The surface that this nanobody covered on its target, an ACT domain-containing protein from Candidatus Bipolaricaulota, was made of several strands, neighboring loops and a few helical residues. It mixed acidic side chains with hydrophobic patches and exposed backbone. All structures described here, and all verdicts on whether binding rose, fell or held steady, came from computation rather than measurement.

Target sequence: MKEFSFILGNNPGALAEISEALGAEHVNLEAVAGVTVLDEGVIAIVTDNPDKTRKVLRAKEVEFEEREALVMAMPHQPGQLASILGRLADEGINVLSCYCTVEKNQIVFTVDKVDRAKAIFRIP

Starting nanobody: EVQLVESGGGVVQPGGSLRLSCAASGFSLSYYNMYWYRQAAGIERELIASISSRGSTNYVKSVKGRFTISRDNSENTMYLQMNSLRAEDTGLYYCAKRRPVPLLLIDLDSEEYFYWGQGTLVTVSS

In silico complex, binder last:
């Protein structure tokens, strides 16, 4: 799956506009994370349609980067996140982003060593 | 492709005025906070002014009251009006925009996480 990351300035309506445009194209948000750092909105999304997501962001002239996202089932039990993160740390793999999905007990990772992370967790 | 092109620099006497422009392409200015930096000889670039996507402004103490940052989203251009110029304002002036970054970024203020223009030279001398 693909993570799309972008920055939005201090504009309370900007993310809503992008979300509305994605919805008009029937693109589902599988995951979203956003934080404000130094008066910048730092946003990451995972969708069910990367090609349409790209098209929407380009049409709005929003600059973005894409990363391969590892979307994994995470059982709703204590210690599961620590186990996953511990295995990545043991292999010297840096986590670039980490957030939950909208619907199911799933977690999104983006990492610096994607192929190694896939091998560790047996992701095709 | 993201590009930033500064213009309007020149030589002025102390107390004079200049207006700098930053023409942006490859993105819509309306979504972004924008920044002016300056660099005196032998010194790292320093932030001097910022303007949010909604037009809210901030200035460092040394320029507050003398410089005015503004934006024109319809022209995709940012401006810096510089009044009451002093010798210490001499330097290369850059406009800047932040790059997309991962959520767990350690240092958002590192120069590698911005796009920069080529700079426009301002010289304040008699």
């Amino acid at each position: 799956m693909k993570e799309f990351s972008f920055i939005l300035g201090n504009n309370p309506g900007a993310l809503a506009e992008i979300s509305e445009a994605l919805g008009a194209e029937h693109v589902n948000l599988e995951a979203v994370a956003g934080v404000t750092v130094l008066d910048e909105g730092v946003i990451a999304i995972v969708t069910d349609n990367p090609d349409k997501t790209r098209k929407v962001l380009r049409a709005k002239e929003v600059e973005f980067e894409e990363r391969e996202a590892l979307v994994m089932a995470m059982p709703h039990q204590p210690g599961q996140l620590a186990s996953i993160l511990g295995r990545l740390a043991d292999e010297g793999i840096n986590v670039l982003s980490c957030y939950c999905t909208v619907e199911k007990n799933q977690i999104v990772f983006t990492v610096d060593k994607v192929d190694r992370a896939k091998a560790i967790f047996r992701i095709p | 492709e993201v590009q930033l092109v500064e213009s309007g620099g020149g030589v002025v006497q102390p107390g004079g005025s200049l207006r700098l422009s930053c023409a942006a392409s490859g993105f819509s200015l309306s979504y972004y906070n924008m920044y002016w930096y300056r660099q005196a000889a032998g010194i790292e670039r320093e932030l001097i002014a910022s303007i949010s996507s909604r037009g809210s402004t901030n200035y460092v103490k040394s320029v507050k009251g003398r410089f005015t940052i503004s934006r024109d989203n319809s022209e995709n251009t940012m401006y810096l009006q510089m009044n009451s110029l002093r010798a210490e304002d001499t330097g290369l002036y850059y406009c800047a925009k932040r790059r997309p970054v991962p959520l767990l970024l350690i240092d958002l203020d590192s120069e590698e996480y911005f796009y920069w223009g080529q700079g426009t030279l301002v010289t304040v001398s008699s």

Residues are numbered sequentially along each chain, not by an antibody scheme. Each variant was built on, and compared with, the best design so far, called the reference.

S52G/L108F changed a CDR2 serine that grazed target N10 and a CDR3 leucine that rested on target V37 and L38. Against the starting design, the predicted advantage went to the variant, which became the reference. G52 made no lasting contact, while F108 kept the leucine's partners and added target I7, E40 and V42. Elsewhere, binder R99 gained a salt bridge to target E65, and binder R54 left target N10. The larger ring probably covered the strand surface more fully, although neither substitution was tested alone.

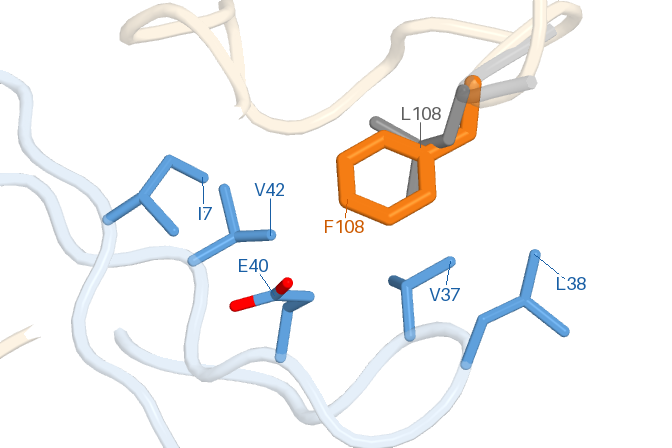
L108F beside target I7, V37, L38, E40 and V42, with the old side chain in gray, the new one in orange and target residues in blue. Each close-up shows one of several predicted models, with close polar atoms joined by dashes; the text goes by what most predictions agree on, which may be fewer bonds.

P102W replaced a CDR3 proline lying against target R67 and L96. In the prediction, this variant looked like a long step backward. The tryptophan met target A33, V42, A44, S97 and Y99 instead. Most of these already served binder L103, so the indole may have crowded its neighbor, and the loop may have missed proline's rigidity.

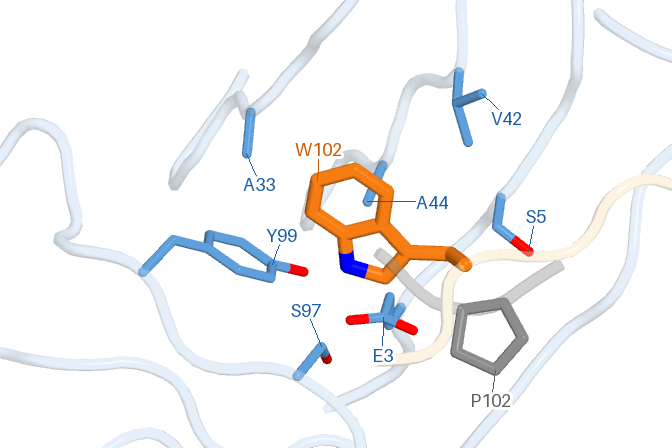
P102W with target A33, V42, A44, S97 and Y99.

In S28N/S30R/L105V, the first serine had shared a backbone hydrogen bond with target E61, the second had brushed target N11, and the leucine had lacked a steady partner. The variant was predicted to leave the nanobody better able to bind, and all three substitutions were kept. N28 retained the bond and also leaned on E61, R30 formed a salt bridge with target E17, and V105 remained free. Binder P100 also reached target F6. The new charge pair is a plausible contributor, though its share was not isolated.

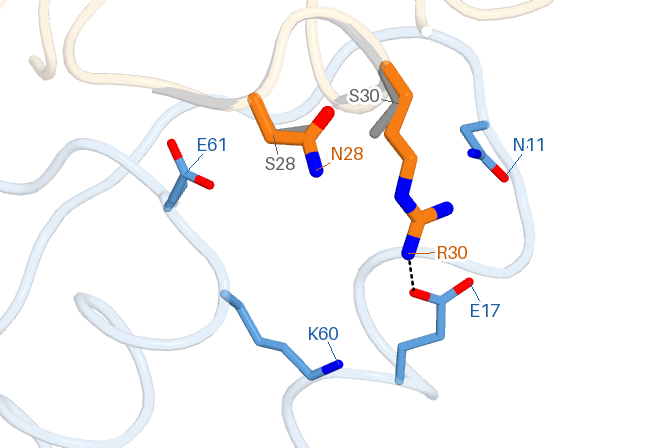
S28N and S30R near target N11, E17, K60 and E61.

F27S/R30N altered that arginine and a CDR1 phenylalanine at the fringe of target E61 and E63. Of the reference and the variant, neither was computed to be the better binder, and the reference stayed. N30 lost the salt bridge, while S27 and binder Y32 gained hydrogen bonds to target E63 and binder Y115 lost one. Gains and losses may have canceled.

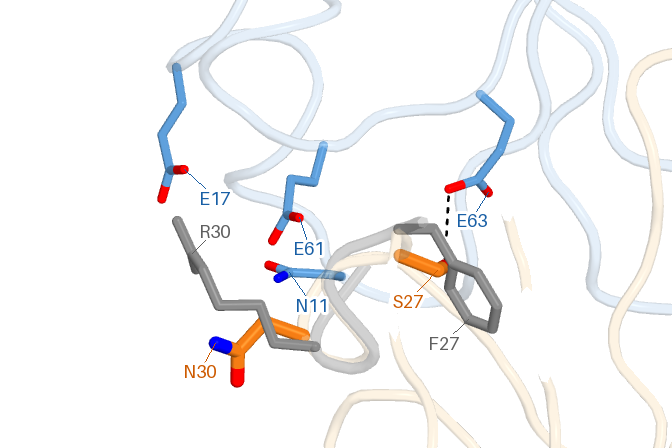
F27S and R30N with target N11, E17, E61 and E63.

I106L exchanged a CDR3 residue that had no persistent contact with the target. With it in place, predicted binding was about the same as for the reference, and it was not adopted. Leucine found no partner either, which fits a neutral swap between isomers.

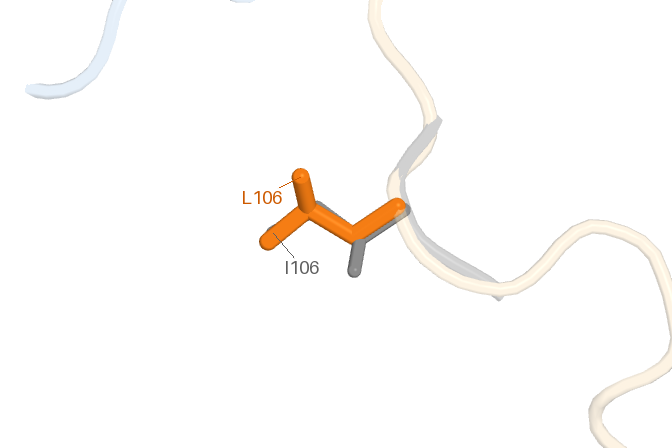
I106L, with no target residue near enough to be drawn.

N33D/R54H/R98S involved all three CDRs. N33 had hydrogen-bonded to target E40 and to the backbone of target N10 and D39, R54 had lain against target N11 and P12, and R98 had formed a salt bridge with E40. The variant was modelled to grip the target far less firmly than the reference. D33 set a negative charge beside E40, S98 offered that glutamate only a hydrogen bond, and H54 hardly reached the target. Adding an acid while removing a counterion probably made E40 costly to bury, though the three effects cannot be separated.

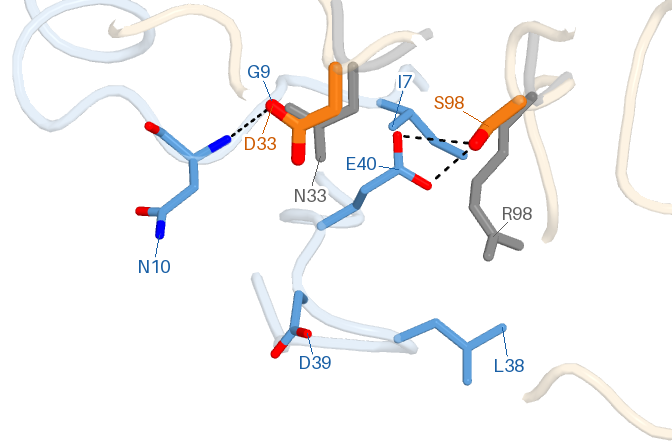
N33D and R98S around target G9, N10, D39 and E40.

G52S/S53I/D109S changed a glycine without steady contacts, a serine that touched target G9 and hydrogen-bonded to the backbone of target N10, and an aspartate that skimmed target L38. Here the predicted advantage lay with the reference. I53 met target G9 and N11 but had no hydroxyl to offer, and both new serines made only glancing contact. Binder N33 also lost its bond to N10. A branched side chain may have disturbed the close polar fit against this loop.

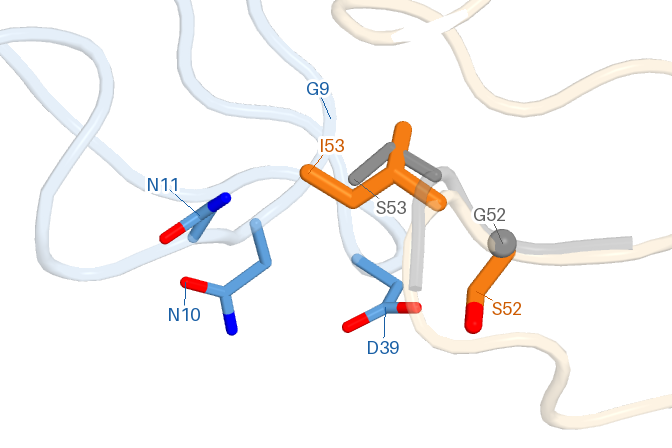
S53I and G52S beside target G9, N10, N11 and D39.

Y32R/Y35F replaced tyrosines that hydrogen-bonded to the backbone of target E63 and to target E40, respectively. The computed result looked like a wash, and both tyrosines stayed. R32 formed salt bridges with E40 and E63 and bonded to the backbone of target I7. F35 merely rested on E40, and binder N33 lost its hydrogen bond to that glutamate. The new ion pairs perhaps only repaid the lost bonds.

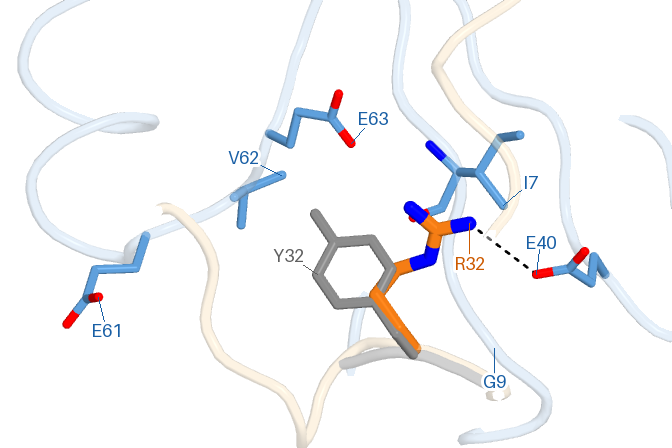
Y32R among target I7, E40 and E63.

R30K/Y31W changed two partners of target E17. The tyrosine had also nestled among target L8, A14, K60 and V62 and paired its backbone with target G9. The variant was expected to leave the nanobody just as able to bind, and was set aside. K30 preserved the salt bridge. W31 traded the hydrogen bond to E17 for one to the backbone of K60, kept the other contacts and extended to target I18. The site seemed to accept either cation and either ring.

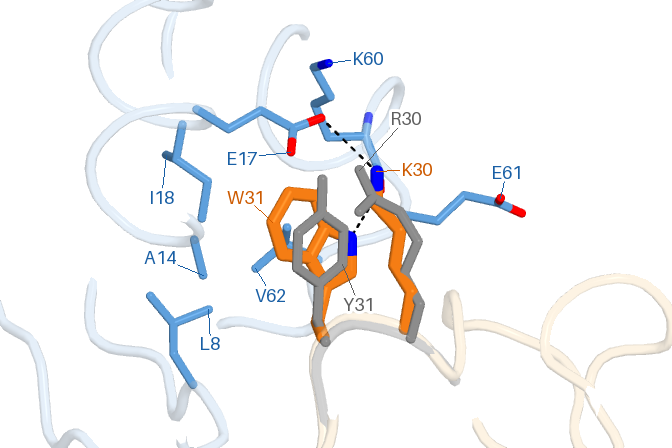
Y31W and R30K with target L8, A14, E17, I18, K60 and V62.

R30Q/P100Y replaced the arginine paired with target E17 and a proline seated on target F6, E63, F64 and E65. Of the two designs, the better predicted binder was the reference, by a wide margin. Q30 made no salt bridge, Y100 left E63 and F64 for target S5 and V42, and binder V101 and P102 lost contacts. Since an earlier variant had given up the same bridge without net cost, distortion of CDR3 is the likelier main cause.

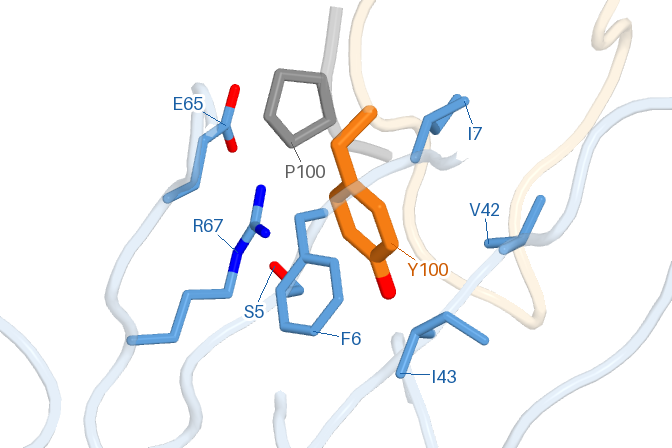
P100Y against target S5, F6, V42 and E65.

F27Y added a hydroxyl to the ring bordering target E61 and E63. With this substitution, modelled binding stayed about level with the reference, which was retained. The tyrosine was equally peripheral, and its hydroxyl apparently found no use.

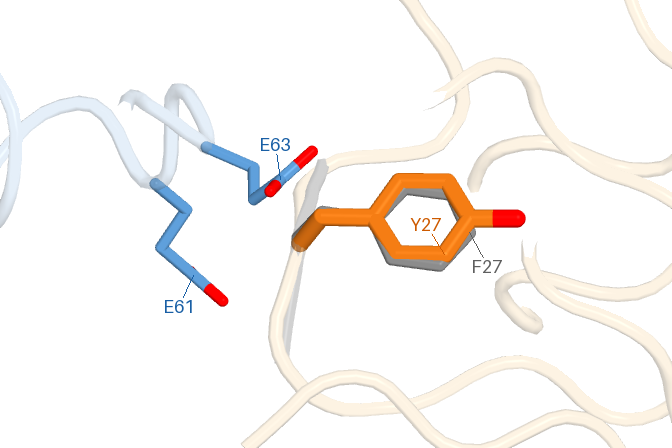
F27Y near target E61 and E63.

R30N/L104V changed the arginine facing target E17 and a leucine that covered target V95, L96 and S97 while pairing backbones with L96. It yielded a binder predicted to hold the target less firmly than the reference did. V104 kept the backbone bond but lay against L96 alone, and N30 only brushed target N11. The shorter side chain probably buried less surface, and the missing salt bridge may have added to the cost.

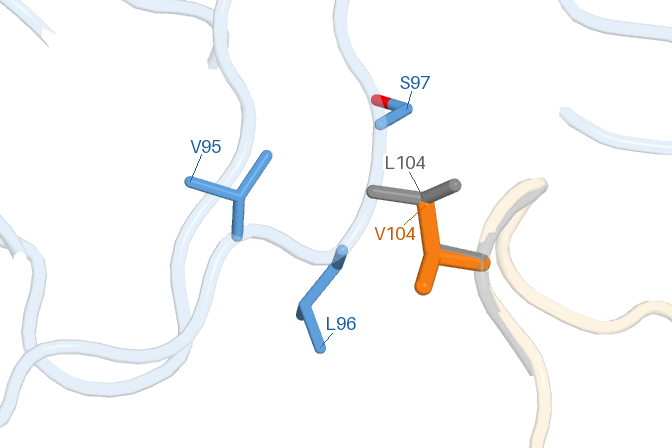
L104V beside target V95, L96 and S97.

Y115K replaced a CDR3 tyrosine that leaned on target E63 and hydrogen-bonded to it. Set against the reference, the variant had the computed advantage and was carried forward. K115 made no steady target contact, and binder N28 ceased to lean on target E61, so the contacts do not explain the gain. Longer-range attraction to the acidic surface is one possibility.

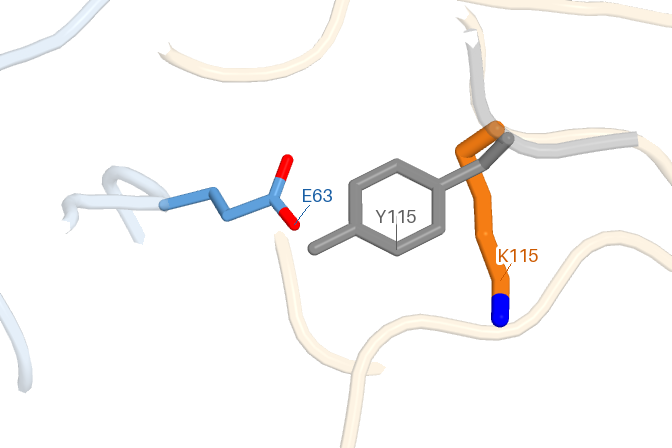
Y115K with target E63.

N33S/F108L changed the asparagine bonded to target N10, D39 and E40, and the phenylalanine spanning target I7, V37, L38, E40 and V42. As modelled, this variant looked like a step backward. S33 kept only the hydrogen bond to E40, and L108 no longer reached I7 or V42. Both smaller side chains seemed to fall short of their partners, and either could account for the decline.

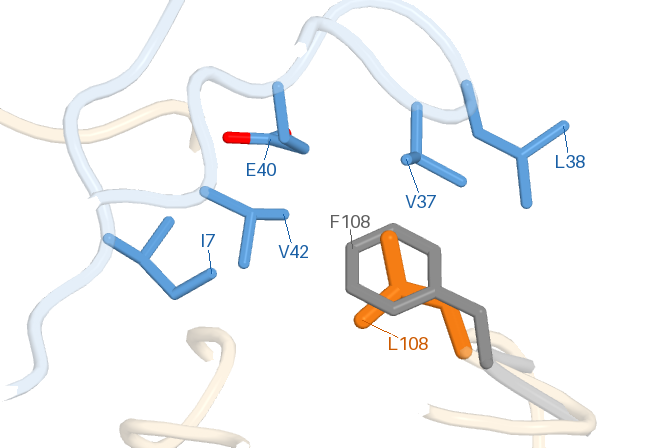
F108L over target I7, V37, L38, E40 and V42.

R54Y/R99H/F108R altered the same phenylalanine, the arginine on target N11 and P12, and the arginine paired with target E65. The variant was predicted to leave the nanobody much less able to bind. Y54 preserved its predecessor's contacts, but H99 lost the salt bridge and R108 rested only on target V37. A charged group probably suited this largely hydrophobic patch poorly, and the lost ion pair may have compounded the effect.

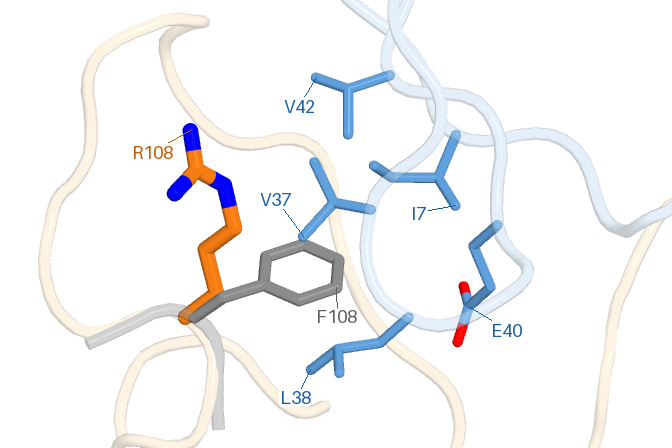
F108R with target I7, V37, L38, E40 and V42.

The best design overall carried S28N/S30R/S52G/L105V/L108F/Y115K. It was predicted to bind far better than the starting nanobody, and its interface was modelled with confidence.

Final nanobody: EVQLVESGGGVVQPGGSLRLSCAASGFNLRYYNMYWYRQAAGIERELIASIGSRGSTNYVKSVKGRFTISRDNSENTMYLQMNSLRAEDTGLYYCAKRRPVPLLVIDFDSEEYFKWGQGTLVTVSS

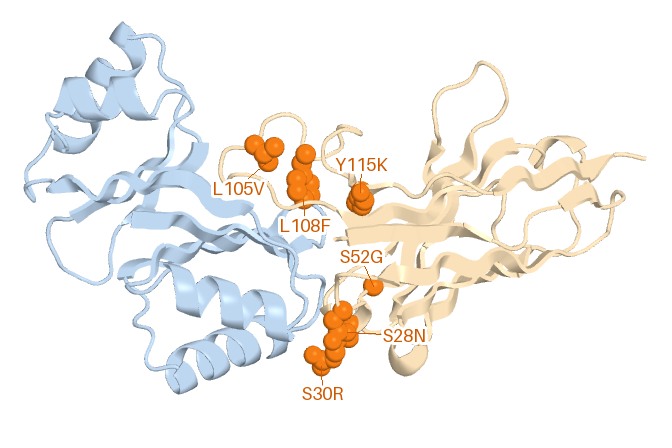
The whole final complex, with the target in pale blue, the binder in pale orange and the side chains that differ from the start as orange spheres.

Taken together, the predictions favored a CDR3 that fitted the target's strands closely: prolines at 100 and 102, leucines at 103 and 104 pairing backbones with target L96, and an aromatic ring at 108. They also favored cations and hydrogen-bond donors facing the target's glutamates. Binder N33, Y35 and R98 surrounded target E40, binder K97 and R99 met target E63 and E65, and arginine or lysine at 30 met target E17. Binder position 31 suited a large aromatic residue, 53 a small polar one, and 115 lysine over tyrosine, while 27 and 106 tolerated conservative substitutions.

The predictions disfavored bulky rings in place of the prolines, an acid beside target E40, a branched hydrophobic residue at 53, arginine at 108, and smaller side chains at 33, 104 or 108. Apart from P102W, these warnings came from variants with several substitutions, so they apply more securely to the combinations than to any one position.